# Side-chain changes in a minibinder against a Paracoccaceae secreted protein

The target is a secreted protein from the bacterial family Paracoccaceae, possibly represented here by a single domain.

Target sequence: MKLQIAALWLICAGPVWADAPIFVLDQTQLPFDLGPGAPANSPARQGNSPSAAANSSASGANSSSAYANSPRNPENAKRVLFTREGDVVGYYAENGSGTLNLFTLGGKRALYRPKGTKSLFSSTGDWCGTVAAAEAGGFAFGVTRKCASLLLN

Starting 71-residue minibinder: MAEIKVIRTPGQVGVVVDTEDDFIFFFNVPAEGDDDEEEQKAMEELAELMRPLLSEELFEEAMEAVEEFFQ

The two are predicted to dock like this:
């Protein structure tokens, strides 16, 4: 993976410990409405499926074959994803059908959030986390560690 | 303890919170320019995104990091 911008990093030495697990209890006890057990967030819901037309990576609307989703489109540099080390590893873009797509820097669609849910899914349909959106257009992505690794490929 | 990192890229300020256990949060907001109005707007937007997802302690830590970053 090629990084175009070198940035100053603040990297904590060693793993995050101890008192952070108080926050873990908040993570492992997500409100039911945010977890995969809620019907709107279920991997079994047809609207959430990676094979649904709105979500399919075979669709140009959900792939970087379209310029709107291309890593070469400078608008996509305004919506970037970071690793814990501060490296930019991807970007996100909404399609015209309400699906939010998360791409690697090379343009591979790794994750998506279907219309009608706050949940993220992998291209194989696994539940991968949750998304919050601010009214002004910002996003928060709560991503499982397994699924965060998909953005590194 | 969670790791918190604040990062500026063109047009955006991002906050990464790595909780160690199965979740990593990425908070990203638009931030064109670096005048006081844009910085205040970015900080307010980050607060809106982070408050419902982080504990009070972690939220305060994250916002302290954001405030230091803008200084």
């Amino acid at each position: 993976m090629k990084l175009q911008i070198a940035a100053l990093w603040l990297i904590c030495a060693g793993p995050v410990w101890a008192d952070a697990p108080i926050f873990v209890l908040d993570q492992t006890q997500l409100p039911f409405d945010l977890g995969p057990g809620a019907p709107a967030n279920s991997p079994a819901r047809q609207g959430n499926s990676p094979s649904a037309a709105a979500n399919s990576s075979a669709s140009g609307a959900n792939s970087s074959s379209a310029y709107a989703n291309s890593p070469r489109n400078p608008e996509n540099a305004k919506r970037v994803l970071f690793t814990r080390e501060g490296d930019v590893v991807g970007y996100y873009a909404e399609n015209g059908s309400g699906t939010l797509n998360l791409f690697t820097l090379g343009g591979k669609r790794a994750l998506y959030r279907p219309k009608g849910t706050k949940s993220l899914f992998s291209s194989t349909g696994d539940w991968c986390g949750t998304v919050a959106a601010a009214e002004a257009g910002g996003f928060a992505f709560g991503v499982t560690r397994k699924c965060a690794s998909l953005l590194l490929n | 303890m969670a790791e918190i990192k604040v990062i500026r890229t063109p047009g955006q300020v991002g906050v990464v919170v790595d909780t160690e256990d199965d979740f990593i949060f990425f908070f990203n907001v638009p931030a064109e320019g670096d005048d006081d109005e844009e910085e205040q707007k970015a900080m307010e937007e980050l607060a809106e995104l982070m408050r419902p997802l982080l504990s009070e302690e972690l939220f305060e830590e994250a916002m302290e990091a954001v405030e230091e970053f803008f200084q």

The site centred on a target strand running through F139, F141 and V143, which paired backbone to backbone with the binder's third strand. Nearby lay the target's F82, R84 and R145, and a turn rich in alanine and glycine.

All structures and outcomes here were computed, not measured, and could be mistaken. Each trial was compared with the baseline, the best design up to that point.

## Trial 1: G14->K

G14->K came out far behind in the prediction. In the binder's second strand, G14 had only grazed target F82, and with lysine no reliable complex emerged. A long, charged side chain probably had no room beside that ring.

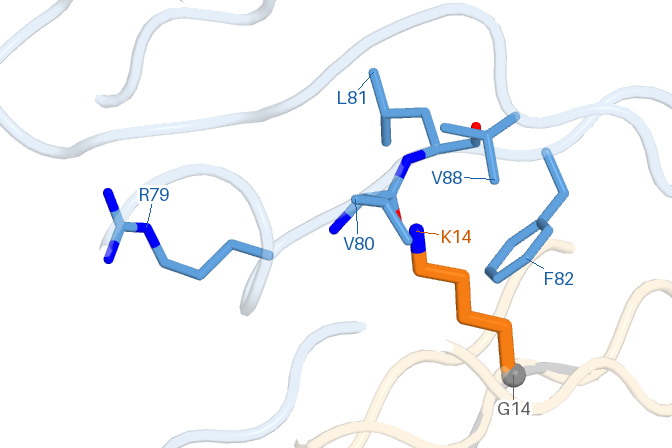
G14->K near target V80, L81 and F82, with the old side chain gray, the new one orange and target residues blue. In every panel, a dashed line is a polar contact in that particular model; the discussion ignores those that don't recur across predictions.

## Trial 2: D22->E

D22->E was predicted to bind better and became the baseline. This binder loop residue kept its backbone hydrogen bond with target R145, added hydrogen bonds to the backbones of target L25, D26 and Q27, and rested against D26 and T144. Binder D21 also reached target L25. Glutamate's extra methylene may have supplied the reach for these contacts, outweighing the like charge of nearby D26.

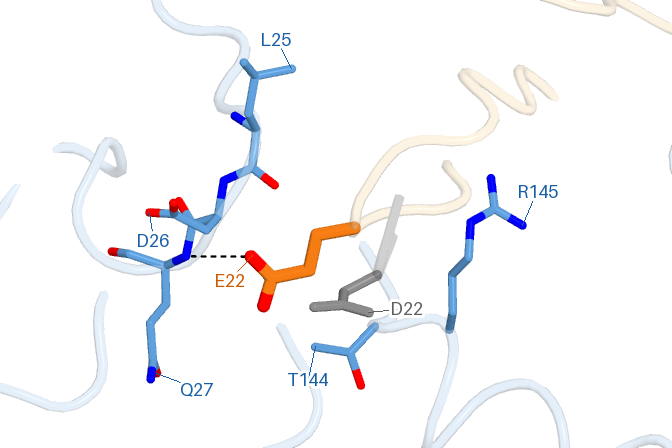
D22->E with target L25, D26, Q27, T144 and R145.

## Trial 3: P10->N/E67->P

The calculation strongly disfavored P10->N/E67->P, and could not place the binder with confidence. Binder P10 had brushed target A77 and K78 from a loop, while E67, in the second helix, had no lasting target contact. Removing a loop proline or inserting a helical one could have disturbed the fold, but the effects were not separated.

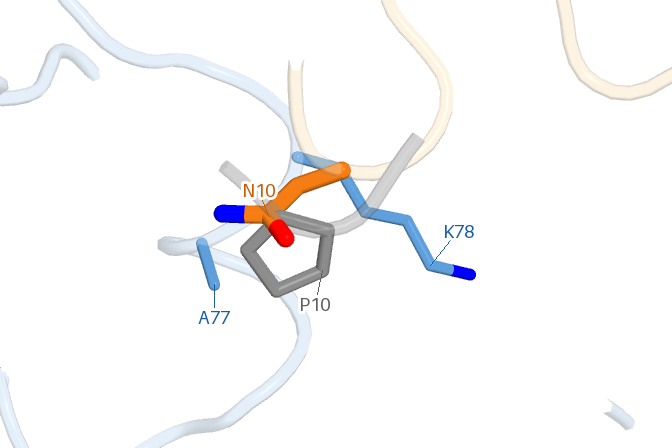
P10->N beside target A77 and K78.

## Trial 4: L49->G

L49->G was predicted to bind much worse. From the binder's first helix, leucine had lain against target A133, A134, G138, F139 and A140. Glycine left the binding mode uncertain, plausibly because it removed that nonpolar cover and loosened the helix.

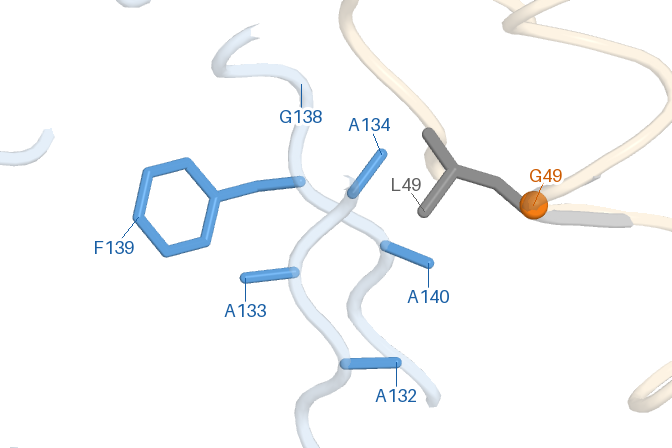
L49->G with target A133, A134, G138, F139 and A140.

## Trial 5: N28->R

With N28->R, the design fell far behind in the prediction. Binder N28, in the third strand, had touched target Y92 and paired with the backbone of F139. Arginine gave no dependable pose. It could in principle make the same backbone bond, so its bulk or charge was the likelier problem.

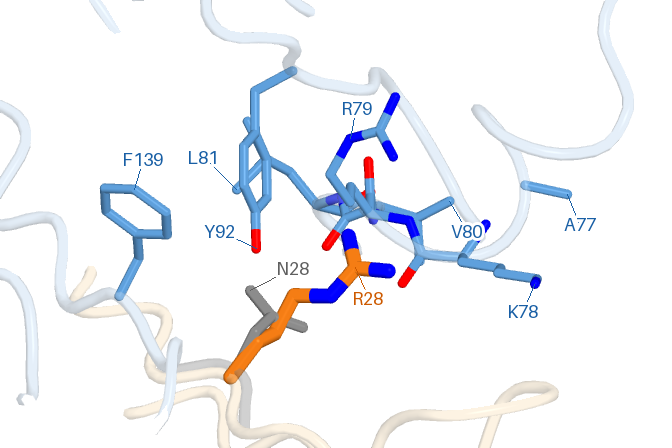
N28->R among target K78, R79, V80, Y92 and F139.

## Trial 6: F27->D/E45->T

F27->D/E45->T was heavily disfavored by the calculation, which settled on no clear complex. Binder F27, in the third strand, had covered target A140. Helical E45 had lain against target A134 and A136 and hydrogen-bonded to the backbones of G137 and G138. Aspartate may have put charge on a nonpolar surface, and threonine may have been too short for the turn; either could have been responsible.

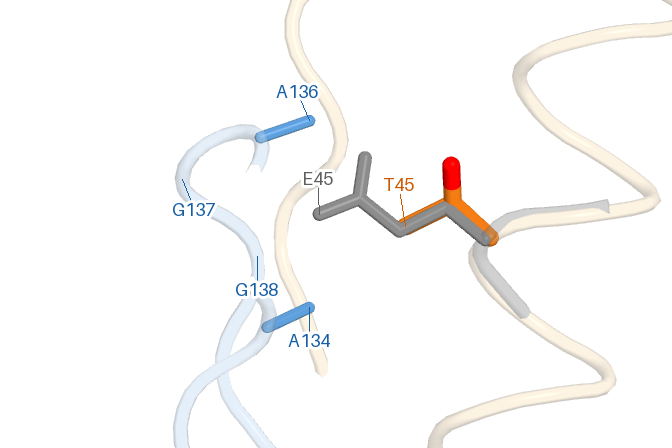
E45->T beside target A134, A136, G137 and G138.

## Trial 7: F23->H

The prediction put F23->H far behind the baseline. Binder F23, in the third strand, had nestled among target V24, D26, Q27, W127 and G142 through T144. With histidine the binder found no convincing position, suggesting that a smaller, polar ring could not replace this hydrophobic packing.

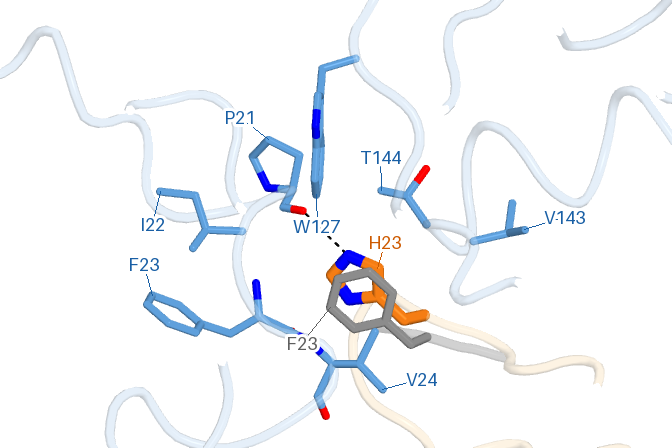
F23->H near target V24, W127, V143 and T144.

## Trial 8: V29->D/Q71->M

Predicted binding was much worse for V29->D/Q71->M, and its placement was unreliable. Binder V29 had only skimmed target G138, and the terminal Q71 had no stable contact, so lost contacts explained little. Aspartate is a poor strand former and may have weakened the third strand, though it was not tested alone.

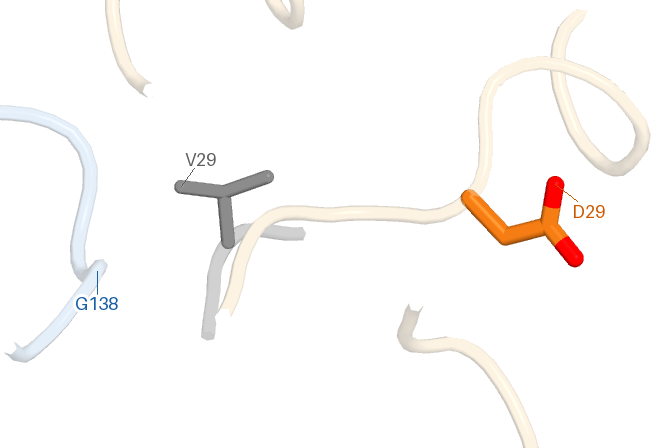
V29->D next to target G138.

## Trial 9: F26->I/Q71->S

F26->I/Q71->S finished far behind in the prediction. In the binder's third strand, F26 had contacted target L81, F141 and V143. Isoleucine kept L81, F141 and the backbone pairing with F141, but traded V143 for F82, while binder D21 lost target L25. Position 71 stayed clear of the target. A branched side chain may have fitted less well than a flat ring, but Q71->S could also have contributed.

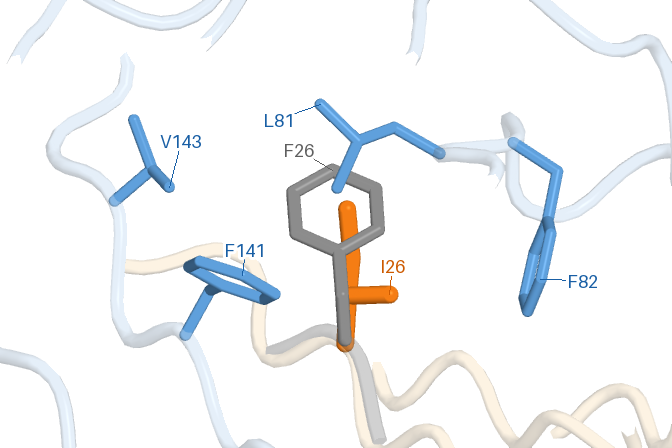
F26->I with target L81, F82, F141 and V143.

## Trial 10: E22->Y/F26->R

The calculation strongly disfavored E22->Y/F26->R and produced no trustworthy pose. Tyrosine replaced the binder glutamate that had bonded to the target backbone at D26 and Q27, and arginine brought charge to the position facing L81, F141 and V143. Either change could have disrupted the interface.

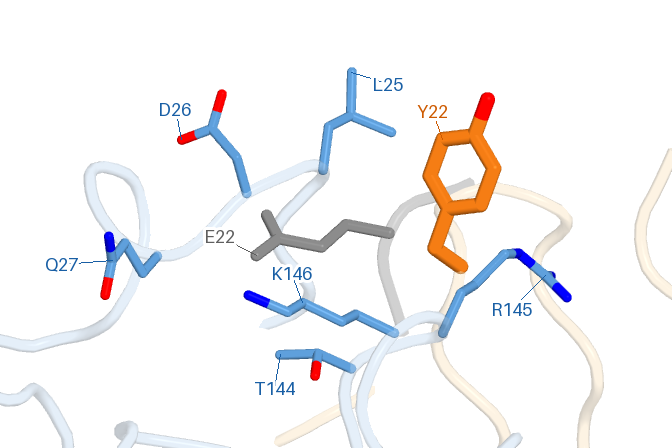
E22->Y near target L25, D26, Q27, T144 and R145.

## Trial 11: S55->P

S55->P came out ahead in the prediction and was carried forward. In the loop between the binder's helices, serine had made only glancing contact with target P21 and F23. Proline settled against target L25, as did binder F25, while binder D21 let go of it. The rigid, nonpolar ring may have both steadied the loop and suited the leucine.

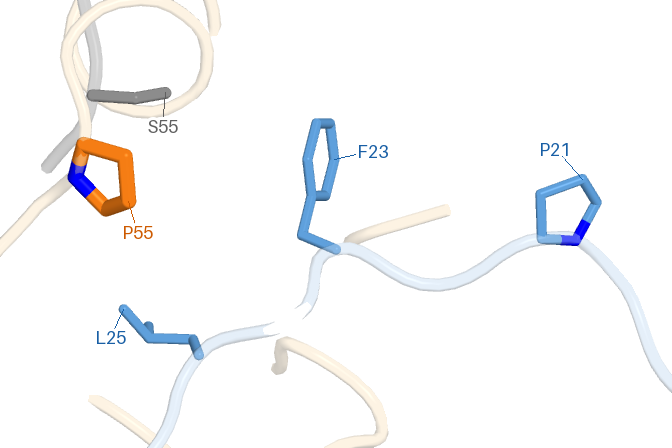
S55->P with target P21, F23 and L25.

## Trial 12: F26->H/A31->M

F26->H/A31->M was favored by the calculation, and both changes entered the baseline. Binder H26 kept the contacts with target L81 and F141 and the backbone pairing, lost V143, and gained a hydrogen bond to the backbone of F82. Loop position 31 made no persistent target contact before or after. Histidine may have suited the site by offering a flat ring with a polar edge, although the gain could not be assigned to it alone.

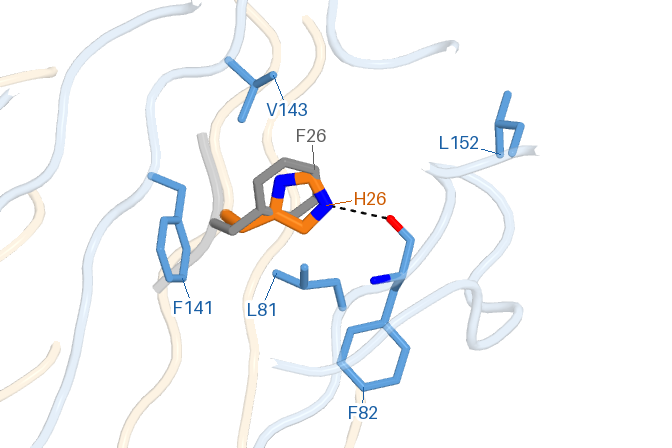
F26->H with target L81, F82, F141 and V143.

## Trial 13: L49->P

L49->P was predicted to bind far worse, with no well-defined complex. Like glycine, proline gave up the binder leucine's reach across target A133, A134 and G138 through A140. Both residues also disrupt helices, so lost packing and a damaged helix remained equally possible explanations.

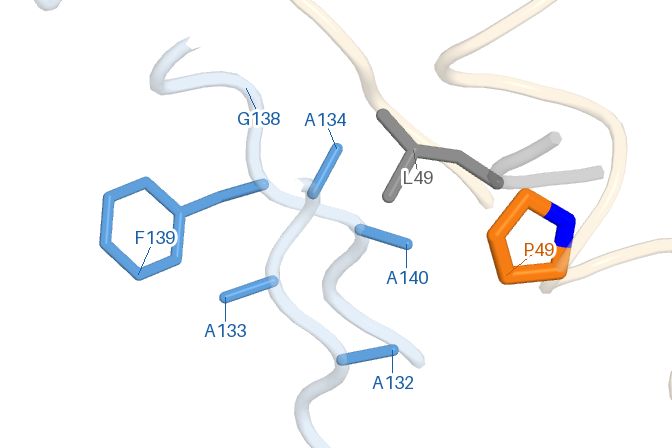
L49->P with target A133, A134, G138, F139 and A140.

## Trial 14: A2->P

A2->P came out about level in the prediction and was not kept. Near the binder's N terminus, alanine and proline each touched target F23, apparently serving equally well as small nonpolar partners.

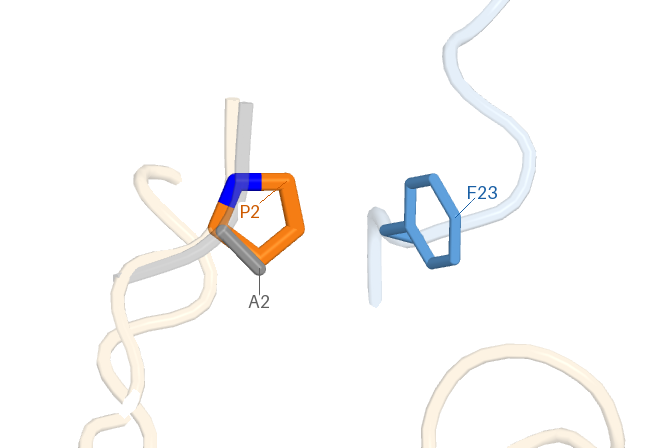
A2->P beside target F23.

## Trial 15: I7->W

I7->W dropped far behind in the prediction. In the binder's first strand, isoleucine had contacted target F82 and G86; tryptophan retained only F82. Binder K5 also lost target G86, and binder E61 lost target F23. The large indole may have pushed the binder out of its close fit.

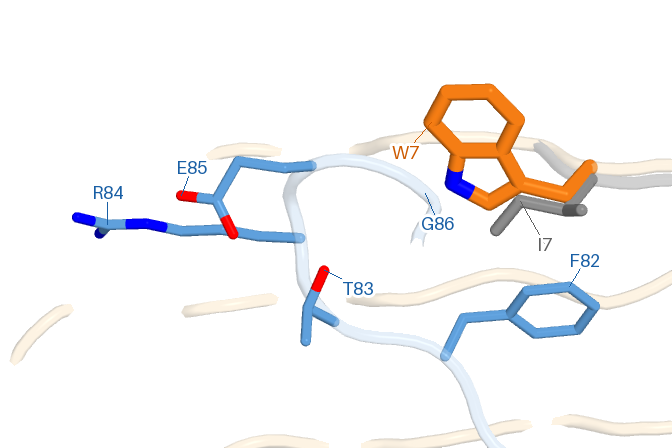
I7->W alongside target F82 through G86.

## Trial 16: A2->P/D21->G

Predicted binding was essentially unchanged by A2->P/D21->G, so the baseline stood. Binder P2 again touched target F23, and G21 kept the loop's backbone hydrogen bond to target R145 but lost V24. Elsewhere in the binder, K5 gained target E85, E22 a backbone bond with L25, and H26 a contact with L152. H26 lost target L81 and its bond to F82, and E57 lost target F23. These shifts may have balanced out, and the D21 side chain appeared dispensable.

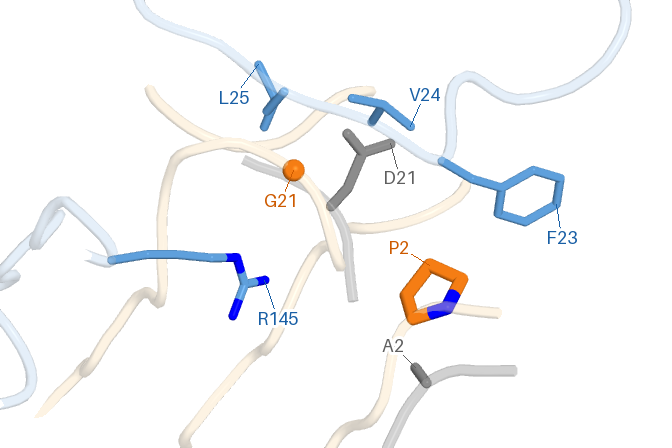
D21->G and A2->P with target F23, V24, L25 and R145.

## Trial 17: F23->M

The calculation rated F23->M about even with the baseline, and it was not adopted. Binder M23 kept contacts with target L25, D26 and G142 through T144 but lost Q27, L30 and W127. Binder E22 gained a hydrogen bond to target Q27, while H26 again lost L81 and its bond to F82. Since methionine was tolerated and histidine was not, nonpolar character seemed to matter more than a ring.

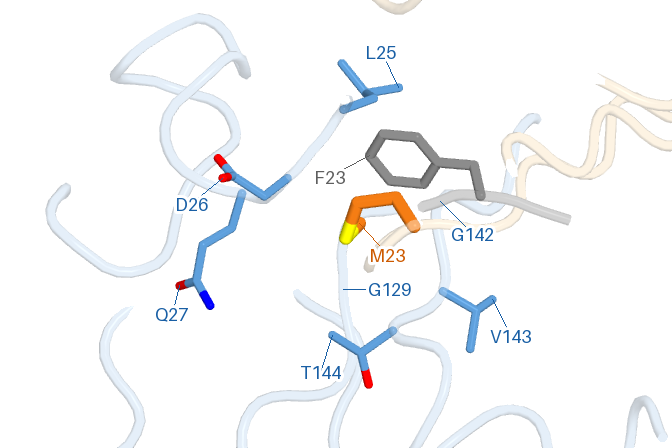
F23->M among target L25, D26, G142, V143 and T144.

## The final design

The best design came from trial 12 and carried D22->E/F26->H/A31->M/S55->P. It was predicted to bind far better than the start, with a confidently modelled interface.

Final sequence: MAEIKVIRTPGQVGVVVDTEDEFIFHFNVPMEGDDDEEEQKAMEELAELMRPLLPEELFEEAMEAVEEFFQ

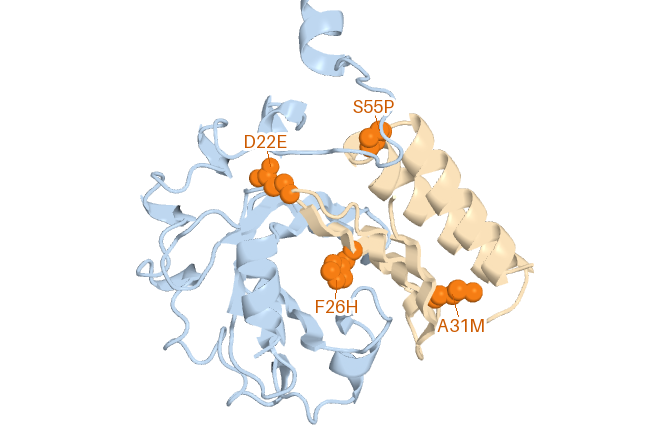
The final complex, with the target pale blue, the binder pale orange and side chains that differ from the start as orange spheres.

## What this target wants from a binder

The predictions favored a binder whose third strand paired with target F139, F141 and V143, with a sizeable nonpolar side chain at binder position 23, either phenylalanine or methionine. Position 26 appeared to prefer a flat ring, and the best design had histidine there, though that change was never isolated. Glutamate at 22 and proline at 55 were each favored near target L25 through Q27.

Around this core, the calculation favored keeping binder L49 over the target's alanine-rich patch, with G14 and I7 beside target F82, and N28 at the strand pairing. The final model also retained binder F27 on target A140, E45 at the turn, and D18 in salt bridges with target R84 and R145, although none was tested alone. Binder positions 2 and 21 tolerated the changes tried.

The predictions argued against long, charged side chains at binder positions 14 and 28, tryptophan at 7, histidine at 23, and glycine or proline in the helix at 49.